User: The target is a GyrI-like small molecule binding domain-containing protein from a Clostridiales bacterium, possibly just one domain of it: MAKKKNPPAHPKVRFVSIAERLSVQTLHIGPYSEETENIKNLHRFAEIEGYSLIGKHHEIYLSDARKTAPGKLRTIIRQPVEKA

The starting binder is an antibody Fv: VH: QVQLVQSGAEVKKPGASVKVSCKASGYSFTIYGVHWVRQAPGQGLEWMGTILPVDGYTNYAQKFQGRVSMTRDTSTSTVYMELSSLRYEDTAVYYCARELLIPLDEGKYMNLDALDYWGQGTLVTVSS VL: QSVLTQPASVSGSPGQSITISCTGTSSDVGRLDSVSWYQQHPGKAPKLMIYEVSKRPSGVSSRFSGSKSGNTASLTISGLQAEDEADYYCFSPANEDTDVFGGGTKLTVL

This is the structural model for those sequences.
Amino acid sequence: MAKKKNPPAHPKVRFVSIAERLSVQTLHIGPYSEETENIKNLHRFAEIEGYSLIGKHHEIYLSDARKTAPGKLRTIIRQPVEKA
Amino acid sequence: QVQLVQSGAEVKKPGASVKVSCKASGYSFTIYGVHWVRQAPGQGLEWMGTILPVDGYTNYAQKFQGRVSMTRDTSTSTVYMELSSLRYEDTAVYYCARELLIPLDEGKYMNLDALDYWGQGTLVTVSS
Amino acid sequence: QSVLTQPASVSGSPGQSITISCTGTSSDVGRLDSVSWYQQHPGKAPKLMIYEVSKRPSGVSSRFSGSKSGNTASLTISGLQAEDEADYYCFSPANEDTDVFGGGTKLTVL
């Protein structure tokens, strides 16, 4: 974030760009508590394809859990990677 | 820069169908939901439905169930809205609009039912 | 007829503050916790002014603010300017993963 005359309030909290990086990705449909197997499978896929993981995976919620039934929740799980 | 560029104006007869396209650029197409909204001449905004480009999942307003179909093509970053069995009252400007994405926590983001970027609109005229 | 009711029109003079209301008239719209507001000038696409009741997107003047109380959300425009003359719509999630717009309010700056 470029510096300003007036310091912004926590730019990471208010304004975040999702940087385009090489990633592996999957769509999880269902309760958040059932994501663990999809995350493991995603990481295994990257490993088998000869990639190393960069940092933490990201979760992008396409449904609002306050309003959408758990079985209909859609969440993108996206893991940045690089060639091993 | 984010852009949503829609197809050009259409003139259709009653009973026909129309398919409007909305090409997205300047952002990661599959992580944002897209809404379709129309506006008849001199009238307010009317929500038609939502499509999730990641898997093509849709939700439609009850009024349009059975007449509307929303699709996407991830290879061209384009969403489509098709409205069938057109009537005179379907004369309107049709907009596509993208969901706002906000951060919640480190590495966690959420699409909101708030529409931060809009296409330019497509006039569809239903006339004999 | 929308399940979100807005006044058909409001007016104010330059420099004044005005408030546009958006009232839920059906259980389908809940408590209006996720209301957004849009400004539309004639012949133009709508512009997002407020989301999540009270938050402003980057590039929207701090003269625009939002709030809610009970089943009513409000958009307040302070320091009214001629360019604020436009139509304003509230927008909210409804039941079953659907959404709804309010009927719209024409703001006239006199």
């Amino acid at each position: 974030m470029a510096k300003k005359k007036n310091p912004p309030a926590h730019p990471k909290v208010r304004f975040v760009s999702i940087a385009e990086r090489l990633s592996v990705q999957t769509l999880h449909i269902g309760p958040y508590s059932e994501e663990t197997e999809n995350i493991k499978n995603l990481h295994r896929f990257a490993e088998i394809e000869g990639y190393s993981l960069i940092g933490k995976h990201h979760e992008i919620y396409l449904s609002d859990a306050r309003k959408t039934a758990p079985g209909k929740l859609r969440t993108i799980i996206r893991q940045p990677v690089e060639k091993a | 820069q984010v852009q949503l560029v829609q197809s050009g104006a259409e003139v259709k007869k009653p009973g026909a169908s129309v398919k409007v396209s909305c090409k997205a650029s300047g952002y990661s197409f599959t992580i944002y939901g897209v809404h379709w909204v129309r506006q008849a001449p001199g009238q307010g905004l009317e929500w038609m439905g939502t499509i999730l480009p990641v898997d093509g999942y849709t939700n439609y307003a009850q009024k349009f169930q059975g007449r509307v179909s929303m699709t996407r093509d991830t290879s061209t970053s384009t969403v489509y809205m098709e409205l069938s069995s057109l009537r005179y009252e379907d004369t309107a400007v049709y907009y596509c609009a993208r969901e706002l994405l906000i951060p919640l926590d480190e590495g966690k983001y959420m699409n909101l039912d708030a529409l931060d970027y809009w296409g330019q609109g497509t006039l569809v005229t239903v006339s004999s | 007829q929308s399940v979100l009711t807005q006044p058909a029109s409001v007016s104010g003079s330059p420099g004044q503050s005005i408030t546009i209301s958006c009232t839920g008239t059906s259980s389908d719209v809940g408590r209006l916790d996720s209301v957004s507001w849009y400004q539309q000038h004639p012949g133009k696409a709508p512009k997002l002014m407020i989301y999540e009741v009270s938050k402003r997107p980057s590039g929207v003047s701090s003269r625009f603010s939002g709030s809610k109380s009970g089943n009513t959300a409000s958009l307040t425009i302070s320091g009214l300017q001629a360019e604020d003359e436009a139509d304003y719509y509230c927008f909210s999630p409804a039941n079953e993963d659907t959404d709804v717009f309010g009927g719209g309010t024409k703001l006239t700056v006199l």

Where does it sit on the target?

Advisor: It covers a patch of strands, including target L27, H58 to Y61, R74 and I76, and the loop running from L62 to T68. All structures and outcomes here are computed predictions, not measurements. I mark binder residues HC for heavy chain or LC for light chain, numbered sequentially along each.

CDR-H3 pairs its backbone with target E59 and Y61. CDR-H1 rests on target I60 and I76, CDR-H2 meets L27, L62, R74 and I76, and CDR-L3 reaches K67 and T68. Each step is compared with the parent sequence, meaning the best design so far.

User: What happens with HC S28Y, HC G107R and LC D97S together?

Advisor: The combination is predicted to be neutral, so the parent sequence stays. HC S28 only grazes the target, whereas tyrosine lies against target I18 and E20 and hydrogen bonds to the E20 backbone. HC R107 keeps the backbone bond to target E59 and adds contact with H58 and K56, but puts its positive charge near that lysine. LC S97 gives up the contact with target T68. The pose also shifts, and HC D113 and LC D99 gain salt bridges to target K67. Gains and losses may cancel.

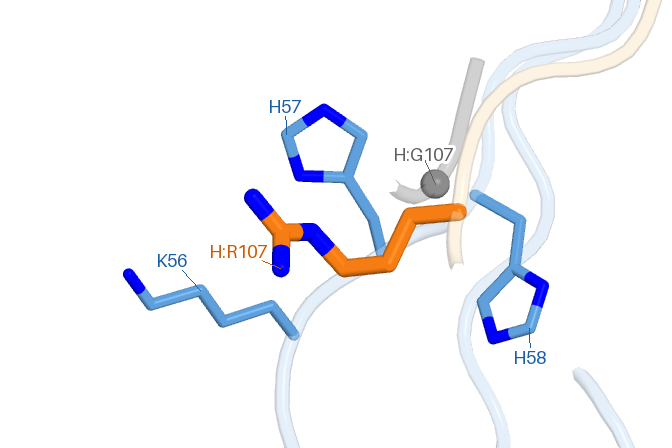
HC G107R is shown with the old residue in gray, the new one in orange, and target K56, H57 and H58 in blue. Each close-up shows one of several predicted models, with close polar atoms joined by dashes; the text counts only contacts that most of the models share.

User: What about HC D55S?

Advisor: It ranks far worse and is dropped. The aspartate lies against target L27 and R74 and forms a salt bridge with the arginine, while serine merely brushes L27. Being shorter and uncharged, serine cannot replace that ion pair, which is the likely cost.

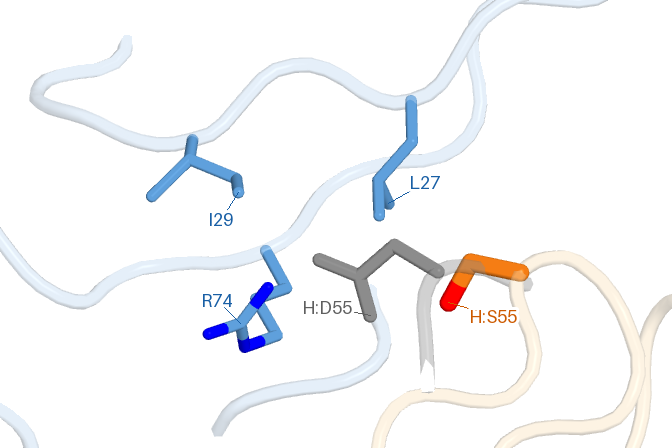
HC D55S is shown with target L27, I29 and R74.

User: How does HC T30N fare?

Advisor: It ranks about the same and is not kept. Threonine makes glancing contact with target Q25 and I76, and asparagine with I76 alone, so this position seems peripheral. Elsewhere, HC D113, LC T98 and LC D99 pick up polar contacts with target K67, without evident benefit.

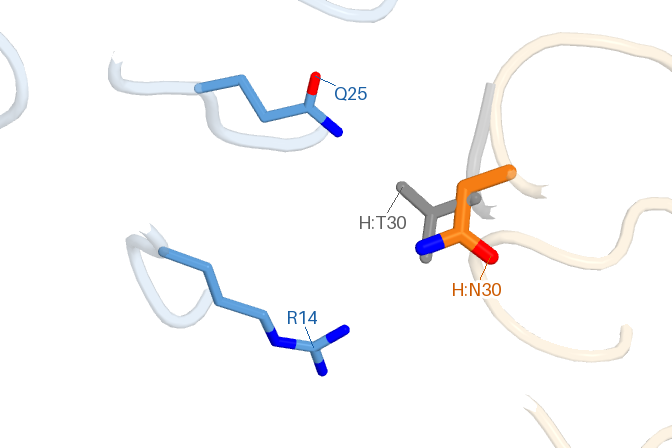
HC T30N appears with target R14 and Q25.

User: And HC Y57H?

Advisor: The predicted effect is neutral, and tyrosine stays. Either ring rests against target R74, which may be all this position needs. HC L52 loses its contact with target R74 and LC D97 its packing against target T68, at no apparent cost.

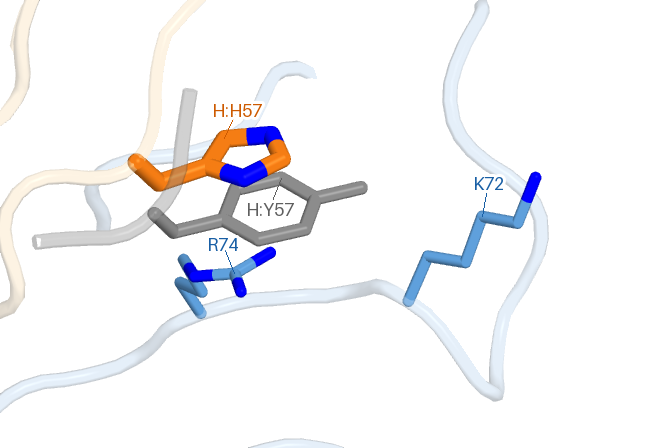
HC Y57H is drawn with target K72 and R74.

User: What comes of combining HC Y27H, HC Y109F and LC P93E?

Advisor: This step is expected to neither help nor hurt, so none is carried forward. HC position 27 has no stable target contact either way. HC F109 retains the backbone bonds to target E59 and Y61 and the packing with I18 and I60, but loses V16 and H58. LC E93 still touches target K67 and adds a salt bridge to it. That gain may be offset as LC D97 lets go of target T68 and HC L52 of target R74.

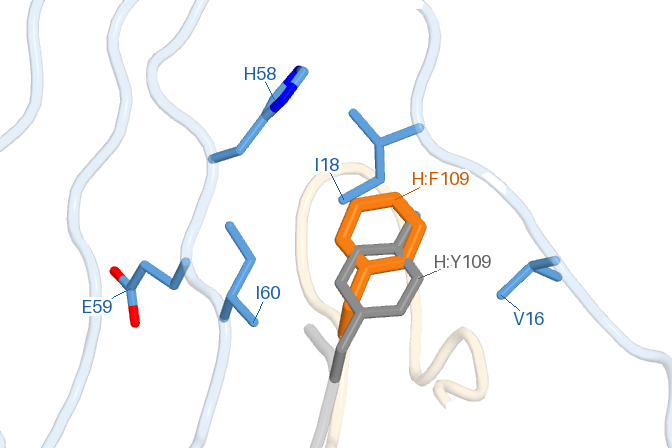
HC Y109F is shown with target V16, I18, H58, E59 and I60.

User: What do HC I31P, HC D55R and HC N111T do?

Advisor: They are predicted to be strongly deleterious and are discarded. In the parent sequence, HC I31 touches target I60 and I76, HC D55 pairs with target R74, and HC N111 bonds to the target Y61 backbone. The variant has no reliable pose, so its contacts are unknown. An arginine facing target R74 is a plausible source of repulsion, and proline may distort CDR-H1, but the effects cannot be separated.

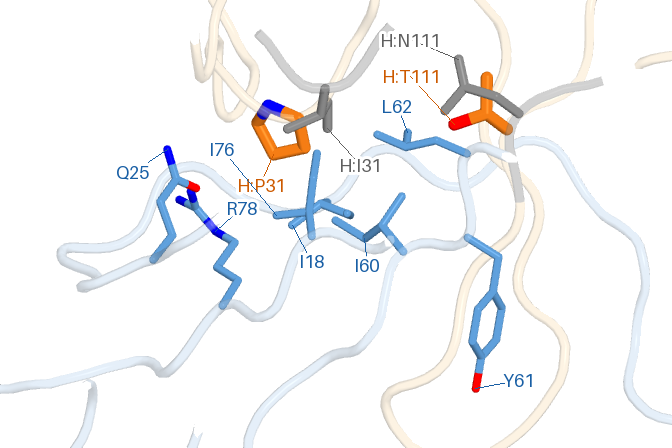
HC I31P and HC N111T appear with target residues including I60, Y61, L62 and I76.

User: What about HC M110Q?

Advisor: It ranks better and joins the parent sequence. Methionine simply leans on target Y61, whereas glutamine hydrogen bonds to the backbone of target Y61 and S63. An amide of similar length probably suits this spot because it can satisfy backbone groups where the strand turns into a loop. The gain comes despite LC D97 losing its packing against target T68.

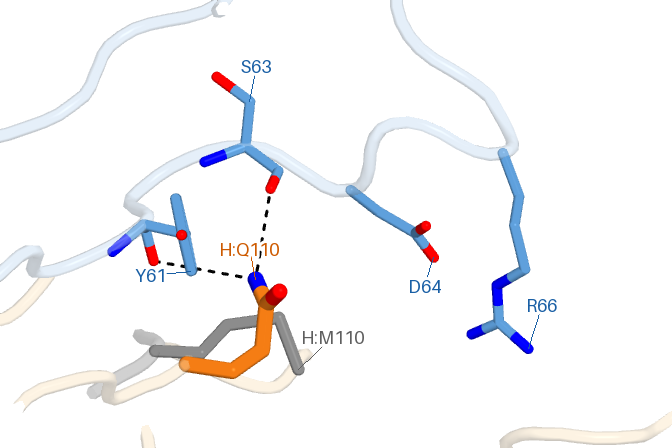
HC M110Q is shown with target Y61, S63, D64 and R66.

User: How does HC Y57H do on this background?

Advisor: Again it is predicted to be neutral and is left out. Histidine takes over the tyrosine's contact with target R74. Elsewhere, LC S34 gains a hydrogen bond to target K67 and LC E52 a salt bridge to target R66, while HC Y109 loses touch with target H58.

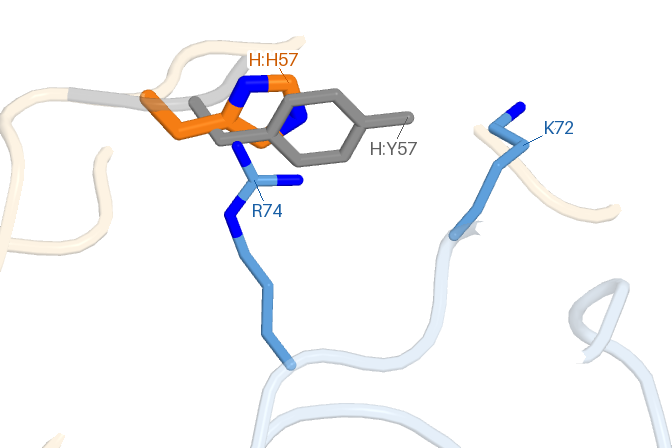
HC Y57H appears alongside target K72 and R74.

User: And HC L52I, HC Y109E and LC D33N together?

Advisor: They rank level with the parent sequence, which stands. HC I52 holds on to target L62 but not R74. HC E109 sheds the ring's contacts with target H58 and I60 yet keeps the backbone bonds to E59 and Y61, suggesting that the main chain matters most here. LC position 33 only skims target R66 before and after. Salt bridges appear elsewhere, to target R66 and K67, and could mask a loss.

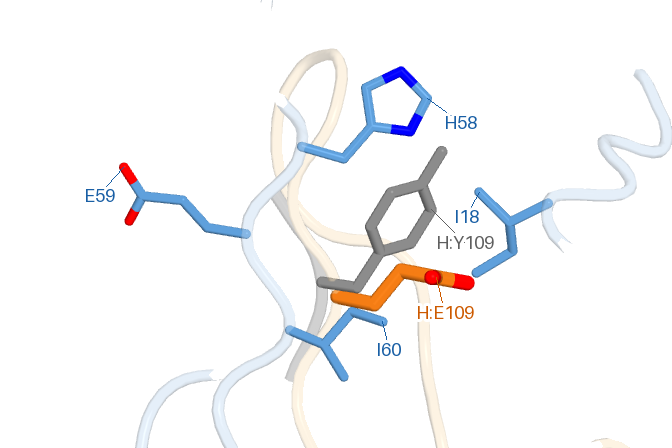
HC Y109E is drawn with target I18, H58, E59 and I60.

User: What does HC P103A do?

Advisor: No real change in binding is predicted, and proline remains. It has no consistent target contact in the current parent sequence, and alanine scarcely reaches target V16, so little seems at stake. HC K108 also loses its contact with target Y61.

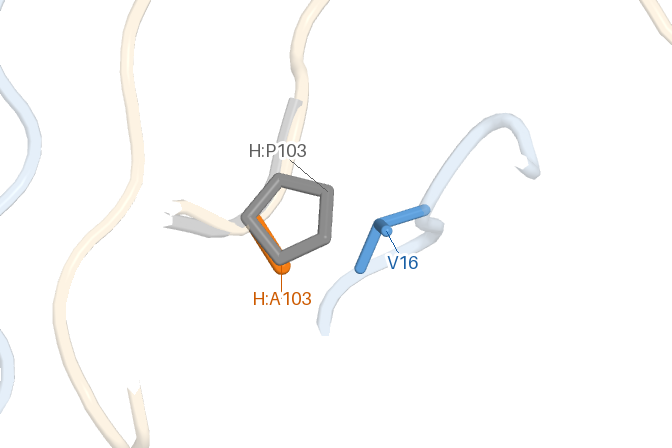
HC P103A is shown with target V16, with the old binder laid onto the new pose.

User: How about LC S34M?

Advisor: This replacement is predicted to boost binding and is carried forward. Serine offers a hydrogen bond to target R66, while methionine stretches across D64, R66 and K67. Arginine and lysine have long hydrocarbon stems, so a flexible nonpolar side chain can plausibly nestle against even this charged loop.

Other gains may contribute: HC V54 reaches target L62, HC N111 adds a hydrogen bond to the target Y61 backbone, and HC D113 forms a salt bridge with target K67.

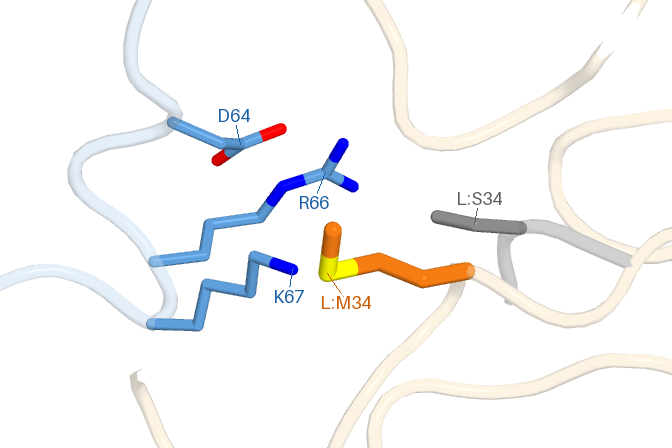
LC S34M is shown with target D64, R66 and K67.

User: What happens with HC I31D, HC L52I and HC Y109L?

Advisor: The predicted effect is positive, and all three enter the parent sequence. HC D31 still touches target I60 but trades the contact with I76 for a salt bridge to R78. HC I52 keeps target L62 and loses R74. HC L109 preserves the backbone bonds to target E59 and Y61, without the tyrosine's packing on H58 and I60. The new charge pair is a tempting explanation, but no variant tests it alone, so the credit belongs to the set.

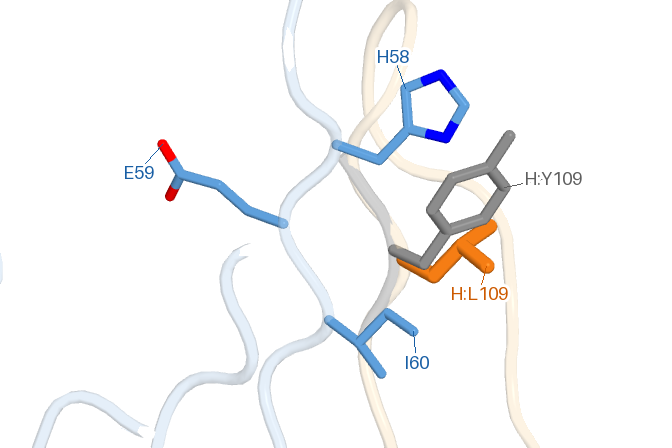
HC Y109L appears with target H58, E59 and I60.

User: And HC N111Y?

Advisor: It is expected to hurt a great deal, so asparagine stays. Tyrosine keeps the main-chain pairing with target Y61 and lies against I60, Y61 and L62, but lacks the asparagine's additional hydrogen bond to the Y61 backbone. Although HC L109 gains target I60, HC V54 loses target L27 and LC L32 loses target R66. The bulky ring may both remove a useful polar contact and nudge other loops out of place.

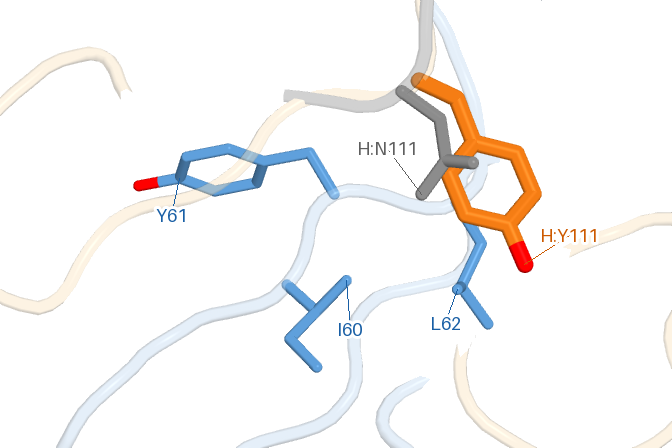
HC N111Y is drawn with target I60, Y61 and L62.

User: What about HC D55N?

Advisor: It is predicted to diminish binding sharply and is rejected. The aspartate touches target L27 and forms a salt bridge with R74, while the asparagine variant cannot be placed with confidence. Asparagine has nearly the same shape but no charge. Together with the serine result, this points to the negative charge as the feature that matters.

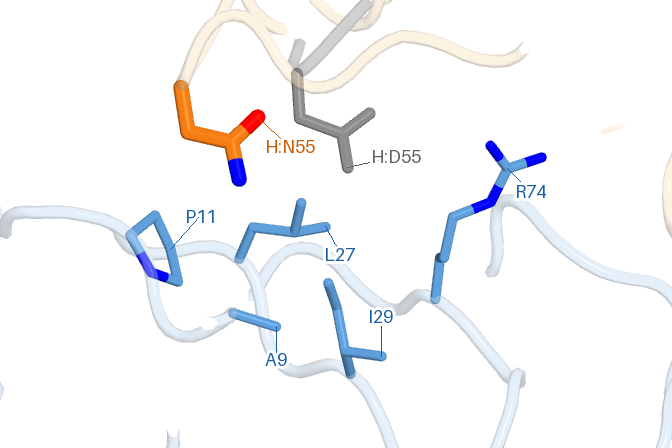
HC D55N is shown with target residues including L27, I29 and R74.

User: How does HC V54F fare?

Advisor: Its predicted effect is negligible, and valine is retained. Phenylalanine covers target L27, L62 and I76 as valine does and extends to Q25, while HC L109 gains contact with target I60. The patch apparently has room for a ring, but valine may already cover the part that counts.

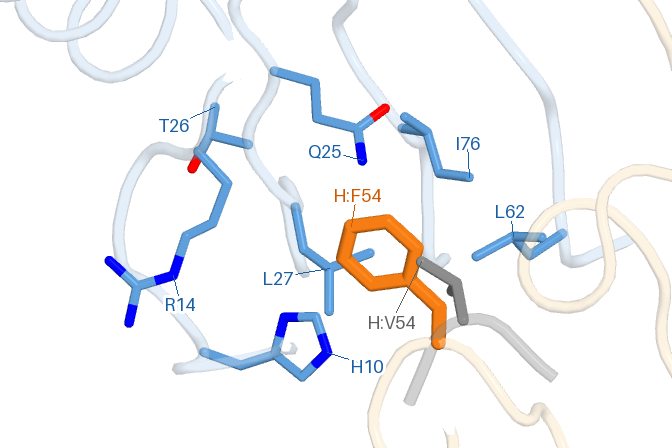
HC V54F appears with target residues including Q25, L27, L62 and I76.

User: And HC Y57F?

Advisor: It ranks about the same, leaving the parent sequence unchanged. Phenylalanine sits against target R74 just as tyrosine does, so the hydroxyl looks dispensable. This agrees with the tolerance for histidine.

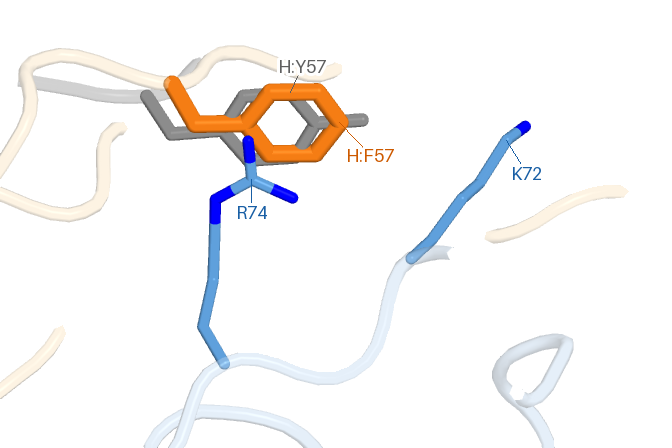
HC Y57F is drawn with target K72 and R74.

User: What comes of HC D55T, HC L109Q and HC L112Y?

Advisor: The predicted effect is strongly negative, and none is kept. Beforehand, HC D55 pairs with target R74, HC L109 bonds to the backbone of target E59 and Y61, and HC L112 grazes target D64 and R66. No dependable pose emerges afterward. Losing the aspartate fits the other results at that position, though the accompanying replacements may contribute.

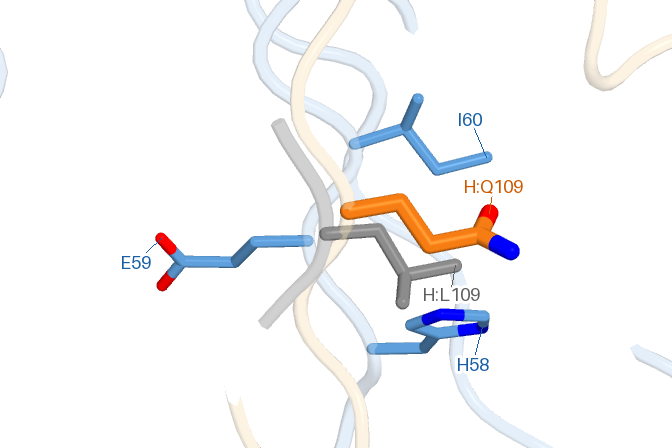
HC L109Q is shown with target H58, E59 and I60.

User: Which design is best overall?

Advisor: The one carrying HC I31D, HC L52I, HC Y109L, HC M110Q and LC S34M. It ranks far better than the start, and its interface is predicted with confidence.

Its sequence is: VH: QVQLVQSGAEVKKPGASVKVSCKASGYSFTDYGVHWVRQAPGQGLEWMGTIIPVDGYTNYAQKFQGRVSMTRDTSTSTVYMELSSLRYEDTAVYYCARELLIPLDEGKLQNLDALDYWGQGTLVTVSS VL: QSVLTQPASVSGSPGQSITISCTGTSSDVGRLDMVSWYQQHPGKAPKLMIYEVSKRPSGVSSRFSGSKSGNTASLTISGLQAEDEADYYCFSPANEDTDVFGGGTKLTVL

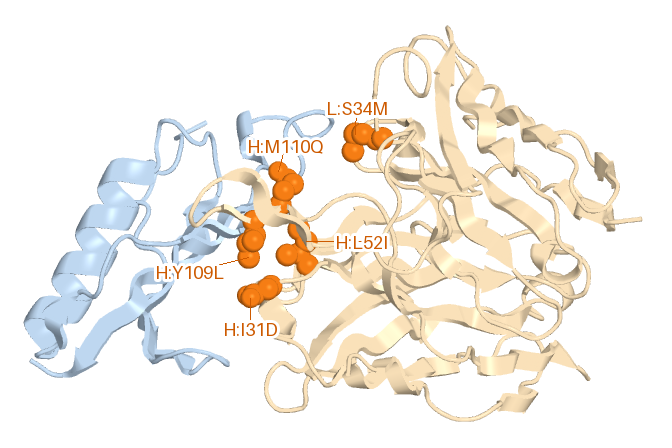
The whole final complex is shown with the target in pale blue, the binder in pale orange, and side chains that differ from the start as orange spheres.

User: What does this target want from a binder?

Advisor: The predictions favor aspartate at HC 55, facing target R74, and a CDR-H3 backbone paired with target E59 and Y61 through HC 107, 109 and 111. Along that stretch they favor amides that hydrogen bond to the target backbone, namely HC Q110 and HC N111. At LC 34 they prefer methionine to serine against target D64, R66 and K67.

The best model also sets acidic residues against the other basic groups: HC D31 at target R78, HC D113 and LC D99 at target K67, LC E52 at target R66, and LC E96 and D97 at target K72. Their individual worth is not established.

There is latitude elsewhere. HC 54 accepts valine or phenylalanine on its nonpolar patch, and HC 57 accepts each ring tried. Within combined steps, HC 52 takes isoleucine, and HC 109 takes phenylalanine, glutamate or leucine.

The predictions argue against removing the charge at HC 55, even with a look-alike such as asparagine, and against a bulky ring at HC 111, where extra packing comes with a much worse ranking.